Target: CerR family C-terminal domain-containing protein from Cohaesibacter.

Target sequence: MAQSRADTTKENLIRAAFFLFAERGFEATSTREIAQRAKTNIASINYHFGGKAGLRLACAETIVARLDRLRGHPEAISLPPSLDAPQTRFEASMLRQAIIVLSIEEADTIMRFMIREAHAKGAVFEHIYAHFFNPTFLLFYQLFLEATGREDDDADREELKVAIFSLISILAYFRIGEPVILKHQNWPAYGPEQTGIILRVMQGNIRSIIDNYRRKT

Starting minibinder sequence: MIIEKIKQATKDMDNATDSDSKAIAMFTLLIVQAKYRLERTDDEWEKEFLQTIIKKLEKVLPILIKKKA

Here is the predicted structure of the unmutated complex.
Amino acid sequence: MAQSRADTTKENLIRAAFFLFAERGFEATSTREIAQRAKTNIASINYHFGGKAGLRLACAETIVARLDRLRGHPEAISLPPSLDAPQTRFEASMLRQAIIVLSIEEADTIMRFMIREAHAKGAVFEHIYAHFFNPTFLLFYQLFLEATGREDDDADREELKVAIFSLISILAYFRIGEPVILKHQNWPAYGPEQTGIILRVMQGNIRSIIDNYRRKT
Amino acid sequence: MIIEKIKQATKDMDNATDSDSKAIAMFTLLIVQAKYRLERTDDEWEKEFLQTIIKKLEKVLPILIKKKA
């Protein structure tokens, strides 16, 4: 189905701005650079988005909407009941996230954009938090409670949440710290062999954290 | 057909007794789950995303199987 010219222009502007904002940050990116990369006239940014700030928010809305389609949702819980084992559901959810982070070129750009917005602490961060960071954390937290047999009102509740953040942090560093890891390991890239090693170590870490926090009966 | 593959991968995960077998079963499950979603999405960005993930995982899995053998 062919898109309208206006829709194509909006998409090109969002894609160009998203890349530049992730690479250089919001303040360092000019509307002229965005228009040039998008191969559109500079007036289109004002017309479609009301300026650079509106385009920034549109980038966040677009990325969150796309990630929502990939994120585990109650509909993902409605997948065939073959995923009834709580530990398996948590492990699969975390490893799915790891593969996304390690494999997709766009994932690096998405992560850099989101991290920059988190440090900026403005309206765009609040949108990303409400529609991505918080729902994603709550999903992992619920799965972790099920995997460990713990309750939300557990005396160790705060520590349980930090345990989840420890897994998220390791995962994030493999992408944010990729140049460091590639140099230390003398790896040319995260190819299939390197990815397999990382995922295997991650699986072990996930299992160890579940074992450490499993409710004792 | 794809649902049966999901069921089989889950059985393999439940029955695995060593870390290599558990990794193989888990990554098989991730592949078949991604394929399940790929058959049901009409979003071109999601299709490309899933295809990339599947391609990477299908290259990882044989390496794990060969290492176990």

All structures and binding outcomes here come from computation, and none has been measured.

## Mutant 1

Q: How does L29V/W45E/V60N, spanning binder helices 2 and 3, compare with the starting design?

A: It underperforms in silico, so the start remains the current lead. Originally, binder Trp45 rests on target Arg66 and Leu70 and hydrogen-bonds to Glu106, binder Val60 meets target Pro192 and Thr195, and binder Leu29 grazes target Thr88. The mutant cannot be placed reliably. Lost nonpolar packing is a plausible cause, though no single substitution can be blamed.

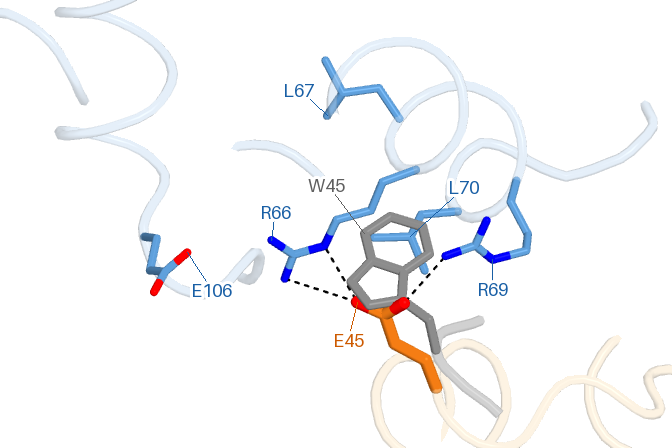
W45E near target Arg66, Leu70 and Glu106, with the old side chain gray, the new one orange and target residues blue. In every panel, a dashed line is a polar contact in that particular model; the text goes by what most predictions agree on, which may be fewer bonds.

## Mutant 2

Q: What does R37D, a charge reversal in helix 2, do?

A: The mutant outperforms the start in silico and becomes the current lead. Binder Arg37 has no lasting partner, whereas Asp37 forms a salt bridge with target Arg96. Binder Glu46 also gains one with target Arg69. Acidic side chains appear to suit this basic patch.

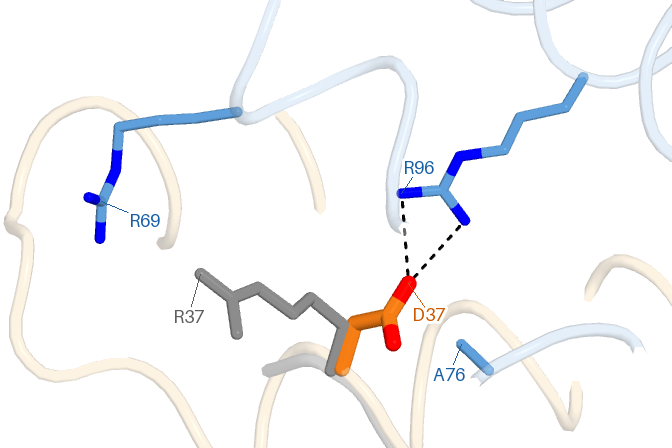
R37D with target Arg69, Ala76 and Arg96.

## Mutant 3

Q: How does I53W in helix 3 fare?

A: In silico it underperforms the current lead and is dropped. Binder Ile53 sits against target Ile99 and Ile100; tryptophan keeps Ile99 but trades Ile100 for Arg96, while helix 1 contacts shift. A compact aliphatic side chain probably fits these isoleucines better than a broad ring.

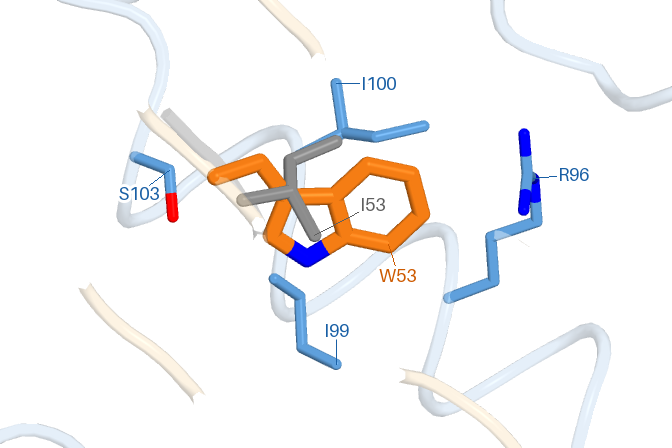
I53W with target Arg96, Ile99 and Ile100.

## Mutant 4

Q: What follows from L50F, also in helix 3?

A: It underperforms by a wide margin in silico, so binder Leu50 stays. Either side chain only brushes target Arg96. Elsewhere, binder Leu30 loses its packing against that arginine and binder Met26 reaches target Gln203. These small changes do not explain so large a drop.

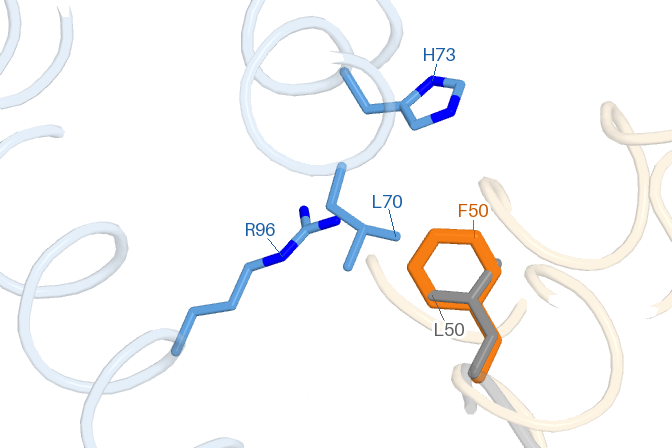
L50F with target Leu70, His73 and Arg96.

## Mutant 5

Q: What happens with M13H in helix 1?

A: This mutant outperforms the current lead in silico and replaces it. Binder Met13 only skims the target, but His13 lies against target Thr88 and hydrogen-bonds to Thr88, Glu91 and Gln203. Histidine can both donate and accept hydrogen bonds, which likely suits this polar cluster.

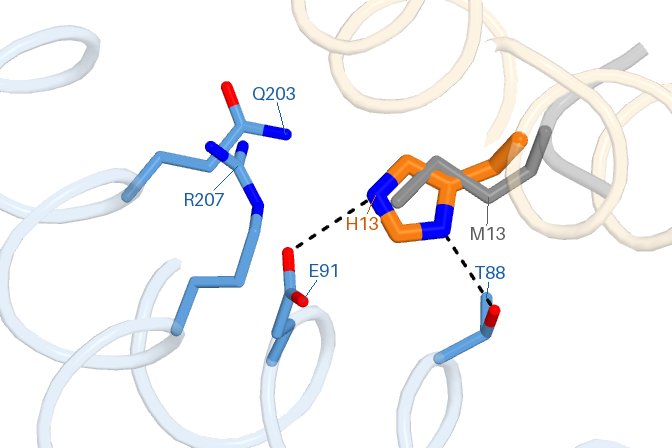
M13H with target Thr88, Glu91 and Gln203.

## Mutant 6

Q: Where does A34T/Y36Q/K56R, across helices 2 and 3, rank?

A: It underperforms in silico and is set aside. Binder Thr34 adds a hydrogen bond to target Arg96, and binder Arg56 adds one to target Thr195. However, binder Gln36 loses the packing that tyrosine makes with target Glu75. That loss may outweigh the new bonds, but the substitutions' effects cannot be separated.

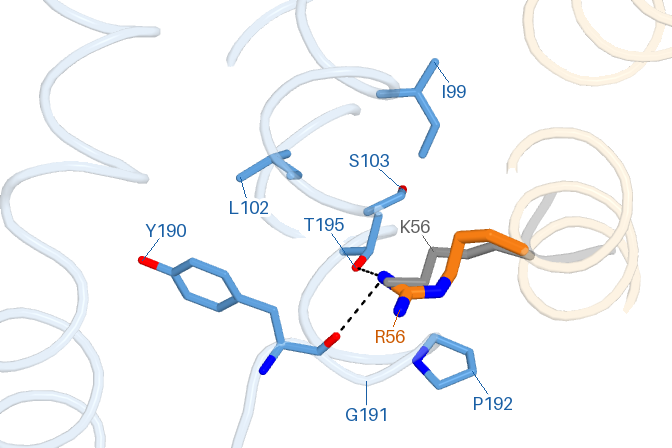
K56R with target Ile99, Ser103, Tyr190 and Thr195.

## Mutant 7

Q: What is the effect of K22G in helix 2?

A: It roughly matches the current lead in silico and is not kept. Binder Lys22 makes a backbone hydrogen bond with target Gln203 and leans on the similarly charged target Arg207; glycine hardly reaches either. Relief from repulsion may offset the lost contact.

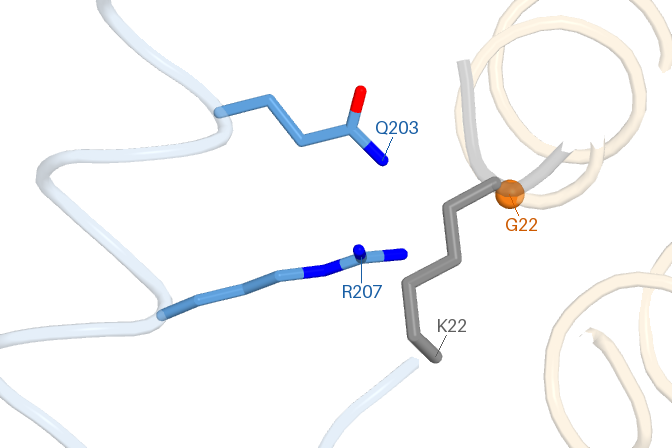
K22G with target Gln203 and Arg207.

## Mutant 8

Q: How does the design respond to F49S in helix 3?

A: The mutant outperforms in silico and takes over as the current lead. Binder Phe49 touches target Leu70, Ile100 and Ile104, while serine keeps only Leu70. Meanwhile, binder Lys7, Lys11 and Asp14 gain contacts with target loop residues Leu79, Leu83 and Ala85, respectively. Removing the ring may let the binder settle with helix 1 closer to that loop.

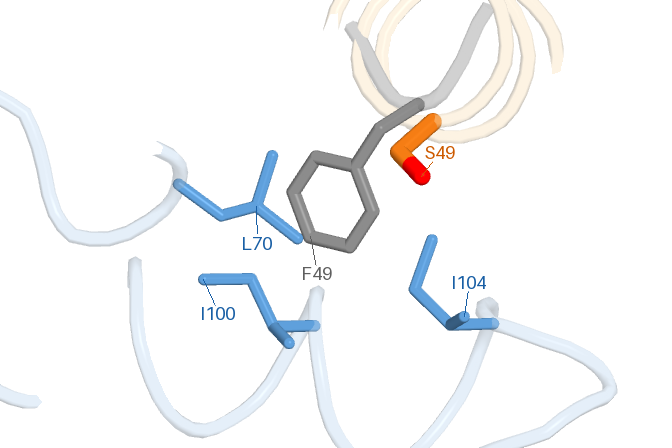
F49S with target Leu70, Ile100 and Ile104.

## Mutant 9

Q: What comes of K22L/M26Y/E46Q in helices 2 and 3?

A: It underperforms heavily in silico and is discarded. Binder Leu22 loses the backbone hydrogen bond with target Gln203. Binder Tyr26 hydrogen-bonds to target Glu91 but gives up methionine's contacts with target Ala92 and Gln203. Binder Gln46 bonds to the backbone of target Arg69, whose salt bridge passes to binder Asp43. Binder His13 also loses its bond to target Thr88, perhaps crowded by the tyrosine, though no substitution is isolated here.

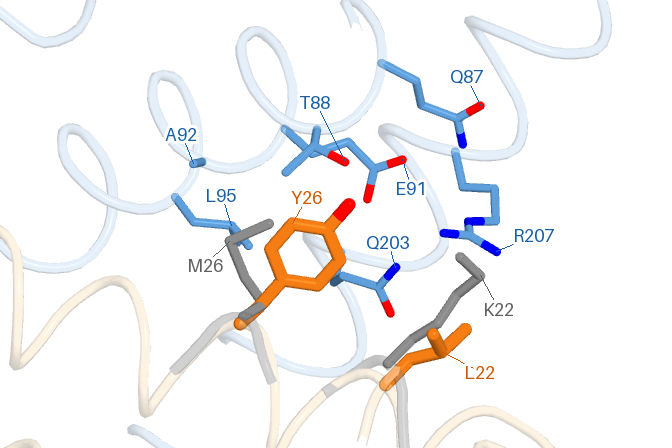
M26Y and K22L with target Thr88, Glu91, Leu95 and Arg207.

## Mutant 10

Q: How does K22R in helix 2 compare?

A: The result is about level in silico, leaving the current lead unchanged. Binder Arg22 still lies against target Arg207, positive charge beside positive charge. The backbone hydrogen bond with target Gln203 disappears, apparently at little cost.

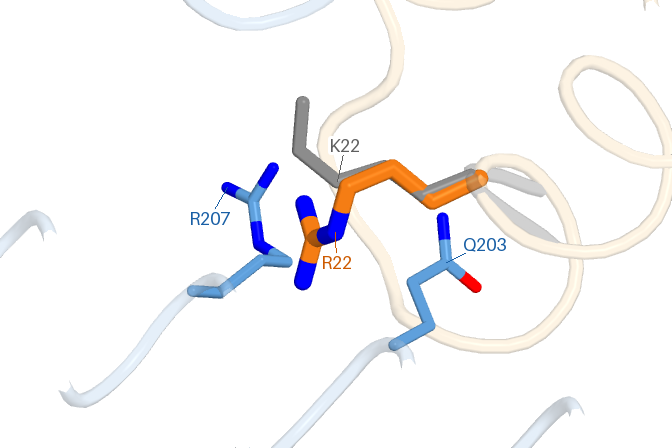
K22R with target Gln203 and Arg207.

## Mutant 11

Q: What does D14E, lengthening an acid in helix 1, do?

A: It makes little difference in silico and is not adopted. Both acids rest on target Ala85. Binder Gln33 and Tyr36 rearrange their contacts along the target stretch from His73 to Ile77, without evident net benefit.

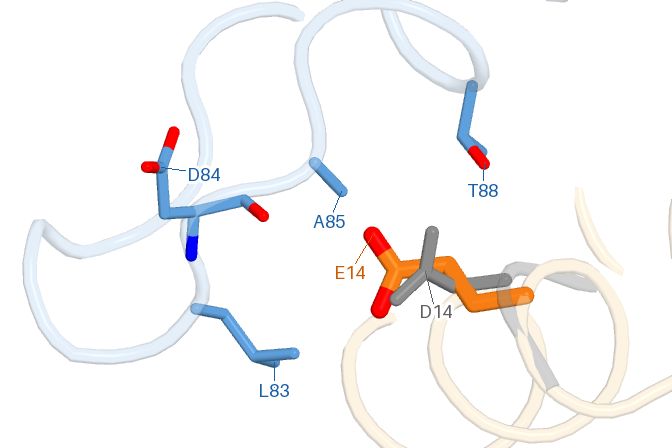
D14E with target Leu83, Ala85 and Thr88.

## Mutant 12

Q: Where does D20Y in helix 2 land?

A: It roughly ties in silico, so binder Asp20 stays. Aspartate forms a salt bridge with target Arg200, whereas tyrosine lies against that arginine and hydrogen-bonds to it. The two ways of engaging it seem comparable.

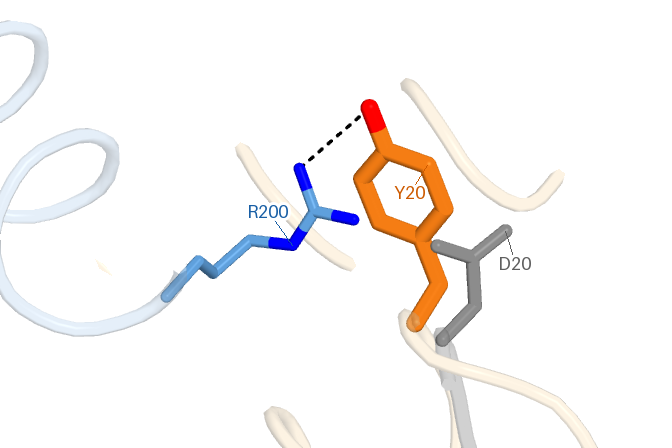
D20Y with target Arg200.

## Mutant 13

Q: How does L50Y/K56Q/L57M, all in helix 3, fare?

A: The combination underperforms in silico and is left behind. Binder Tyr50 gains a hydrogen bond to the backbone of target Arg69, and binder Met57 reaches target Leu199. Binder Gln56 bonds to target Thr195 but loses lysine's contact with target Ile99 and its bonds to the backbones of Leu102 and Tyr190. That loss may matter, as may another aromatic ring at binder position 50.

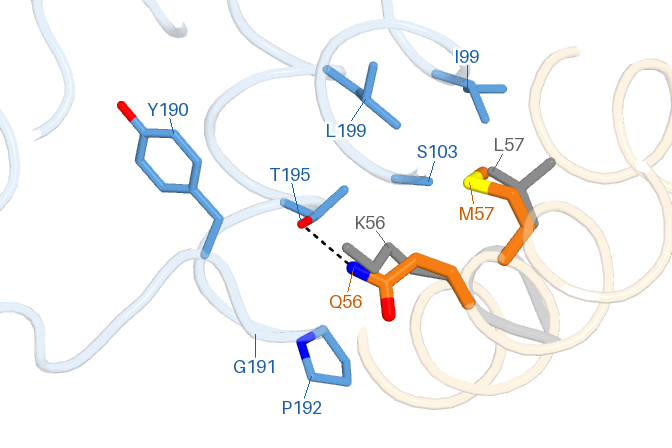
K56Q and L57M with target Ile99, Tyr190, Thr195 and Leu199.

## Mutant 14

Q: What happens with D43I, in the loop before helix 3?

A: Performance in silico is about the same, and the current lead stands. Either side chain contacts target Arg69, suggesting that this position needs no charge. Binder Trp45 picks up the same arginine while losing its hydrogen bond to target Glu106.

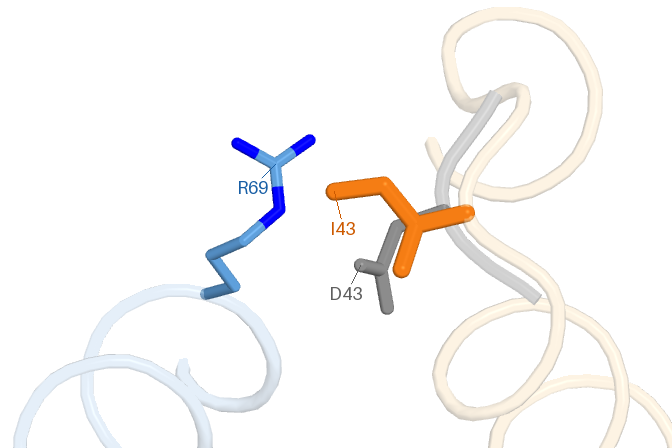
D43I with target Arg69.

## Mutant 15

Q: What follows from D14E/K22R/L64A, one substitution per helix?

A: The mutant outperforms the current lead in silico, and all three substitutions carry forward. Binder Glu14 keeps target Ala85 and now hydrogen-bonds to target Thr88, while binder Arg22 stays against target Arg207. Binder Ala64, like leucine, only grazes target Arg200, but binder Lys67 now packs there. Since D14E and K22R are each neutral alone, the gain probably involves L64A or the combination.

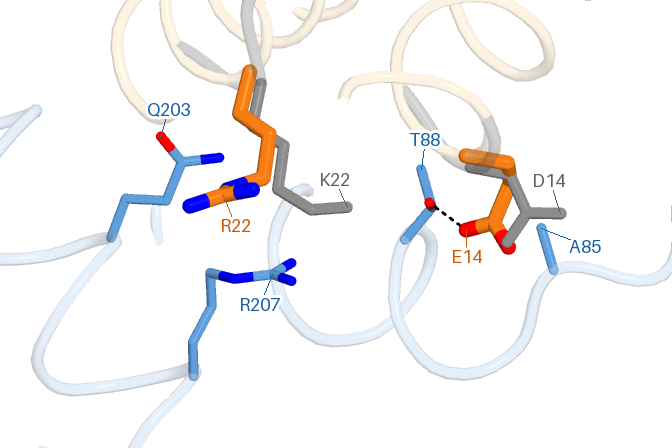
K22R and D14E with target Ala85, Thr88 and Arg207.

## Mutant 16

Q: What is the effect of the loop substitution D43E?

A: It runs about even in silico and is not retained. Binder Glu43 meets target Arg69 just as aspartate does, so the extra length seems to add nothing.

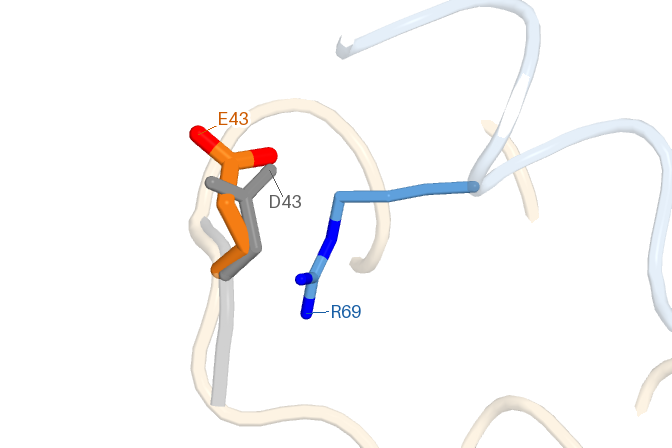
D43E with target Arg69.

## What the predictions favor

The best design overall carries M13H/D14E/K22R/R37D/F49S/L64A. It far outperforms the start in silico, with a confidently predicted interface.

Final sequence: MIIEKIKQATKDHENATDSDSRAIAMFTLLIVQAKYDLERTDDEWEKESLQTIIKKLEKVLPIAIKKKA

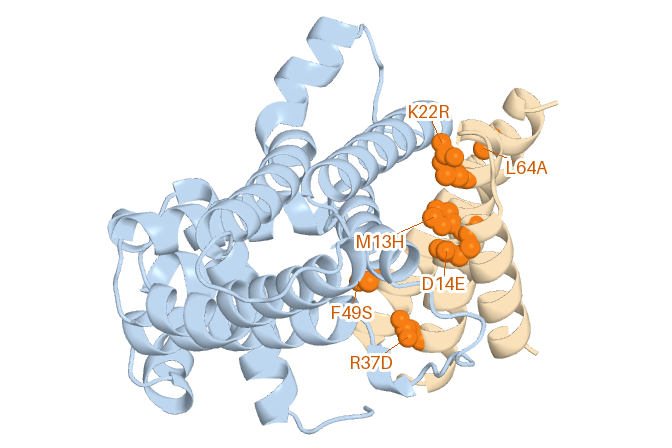
The whole final complex, with the target pale blue, the binder pale orange and side chains that differ from the start as orange spheres.

The predictions favor polar groups matched to their partners: an acid at binder position 37 for target Arg96, and histidine at binder position 13 for target Thr88, Glu91 and Gln203. They also prefer small serine to phenylalanine at binder position 49.

Nonpolar packing carries much of the remaining modelled interface. Binder Met26 and Leu30 cover target Ala92 and Leu95, binder Ile53 and Leu57 meet target Ile99, binder Trp45 lies on target Arg66 and Leu70, and binder Val60 meets target Pro192. Binder Lys56 adds hydrogen bonds to the target backbone. Replacements at binder positions 26, 45, 56 and 60 appear only in underperforming combinations, so their individual importance is uncertain.

Binder positions 20, 22 and 43 tolerate the single substitutions tried. The predictions argue against bulky aromatics at binder positions 50 and 53, and against assuming that new hydrogen bonds will repay lost packing.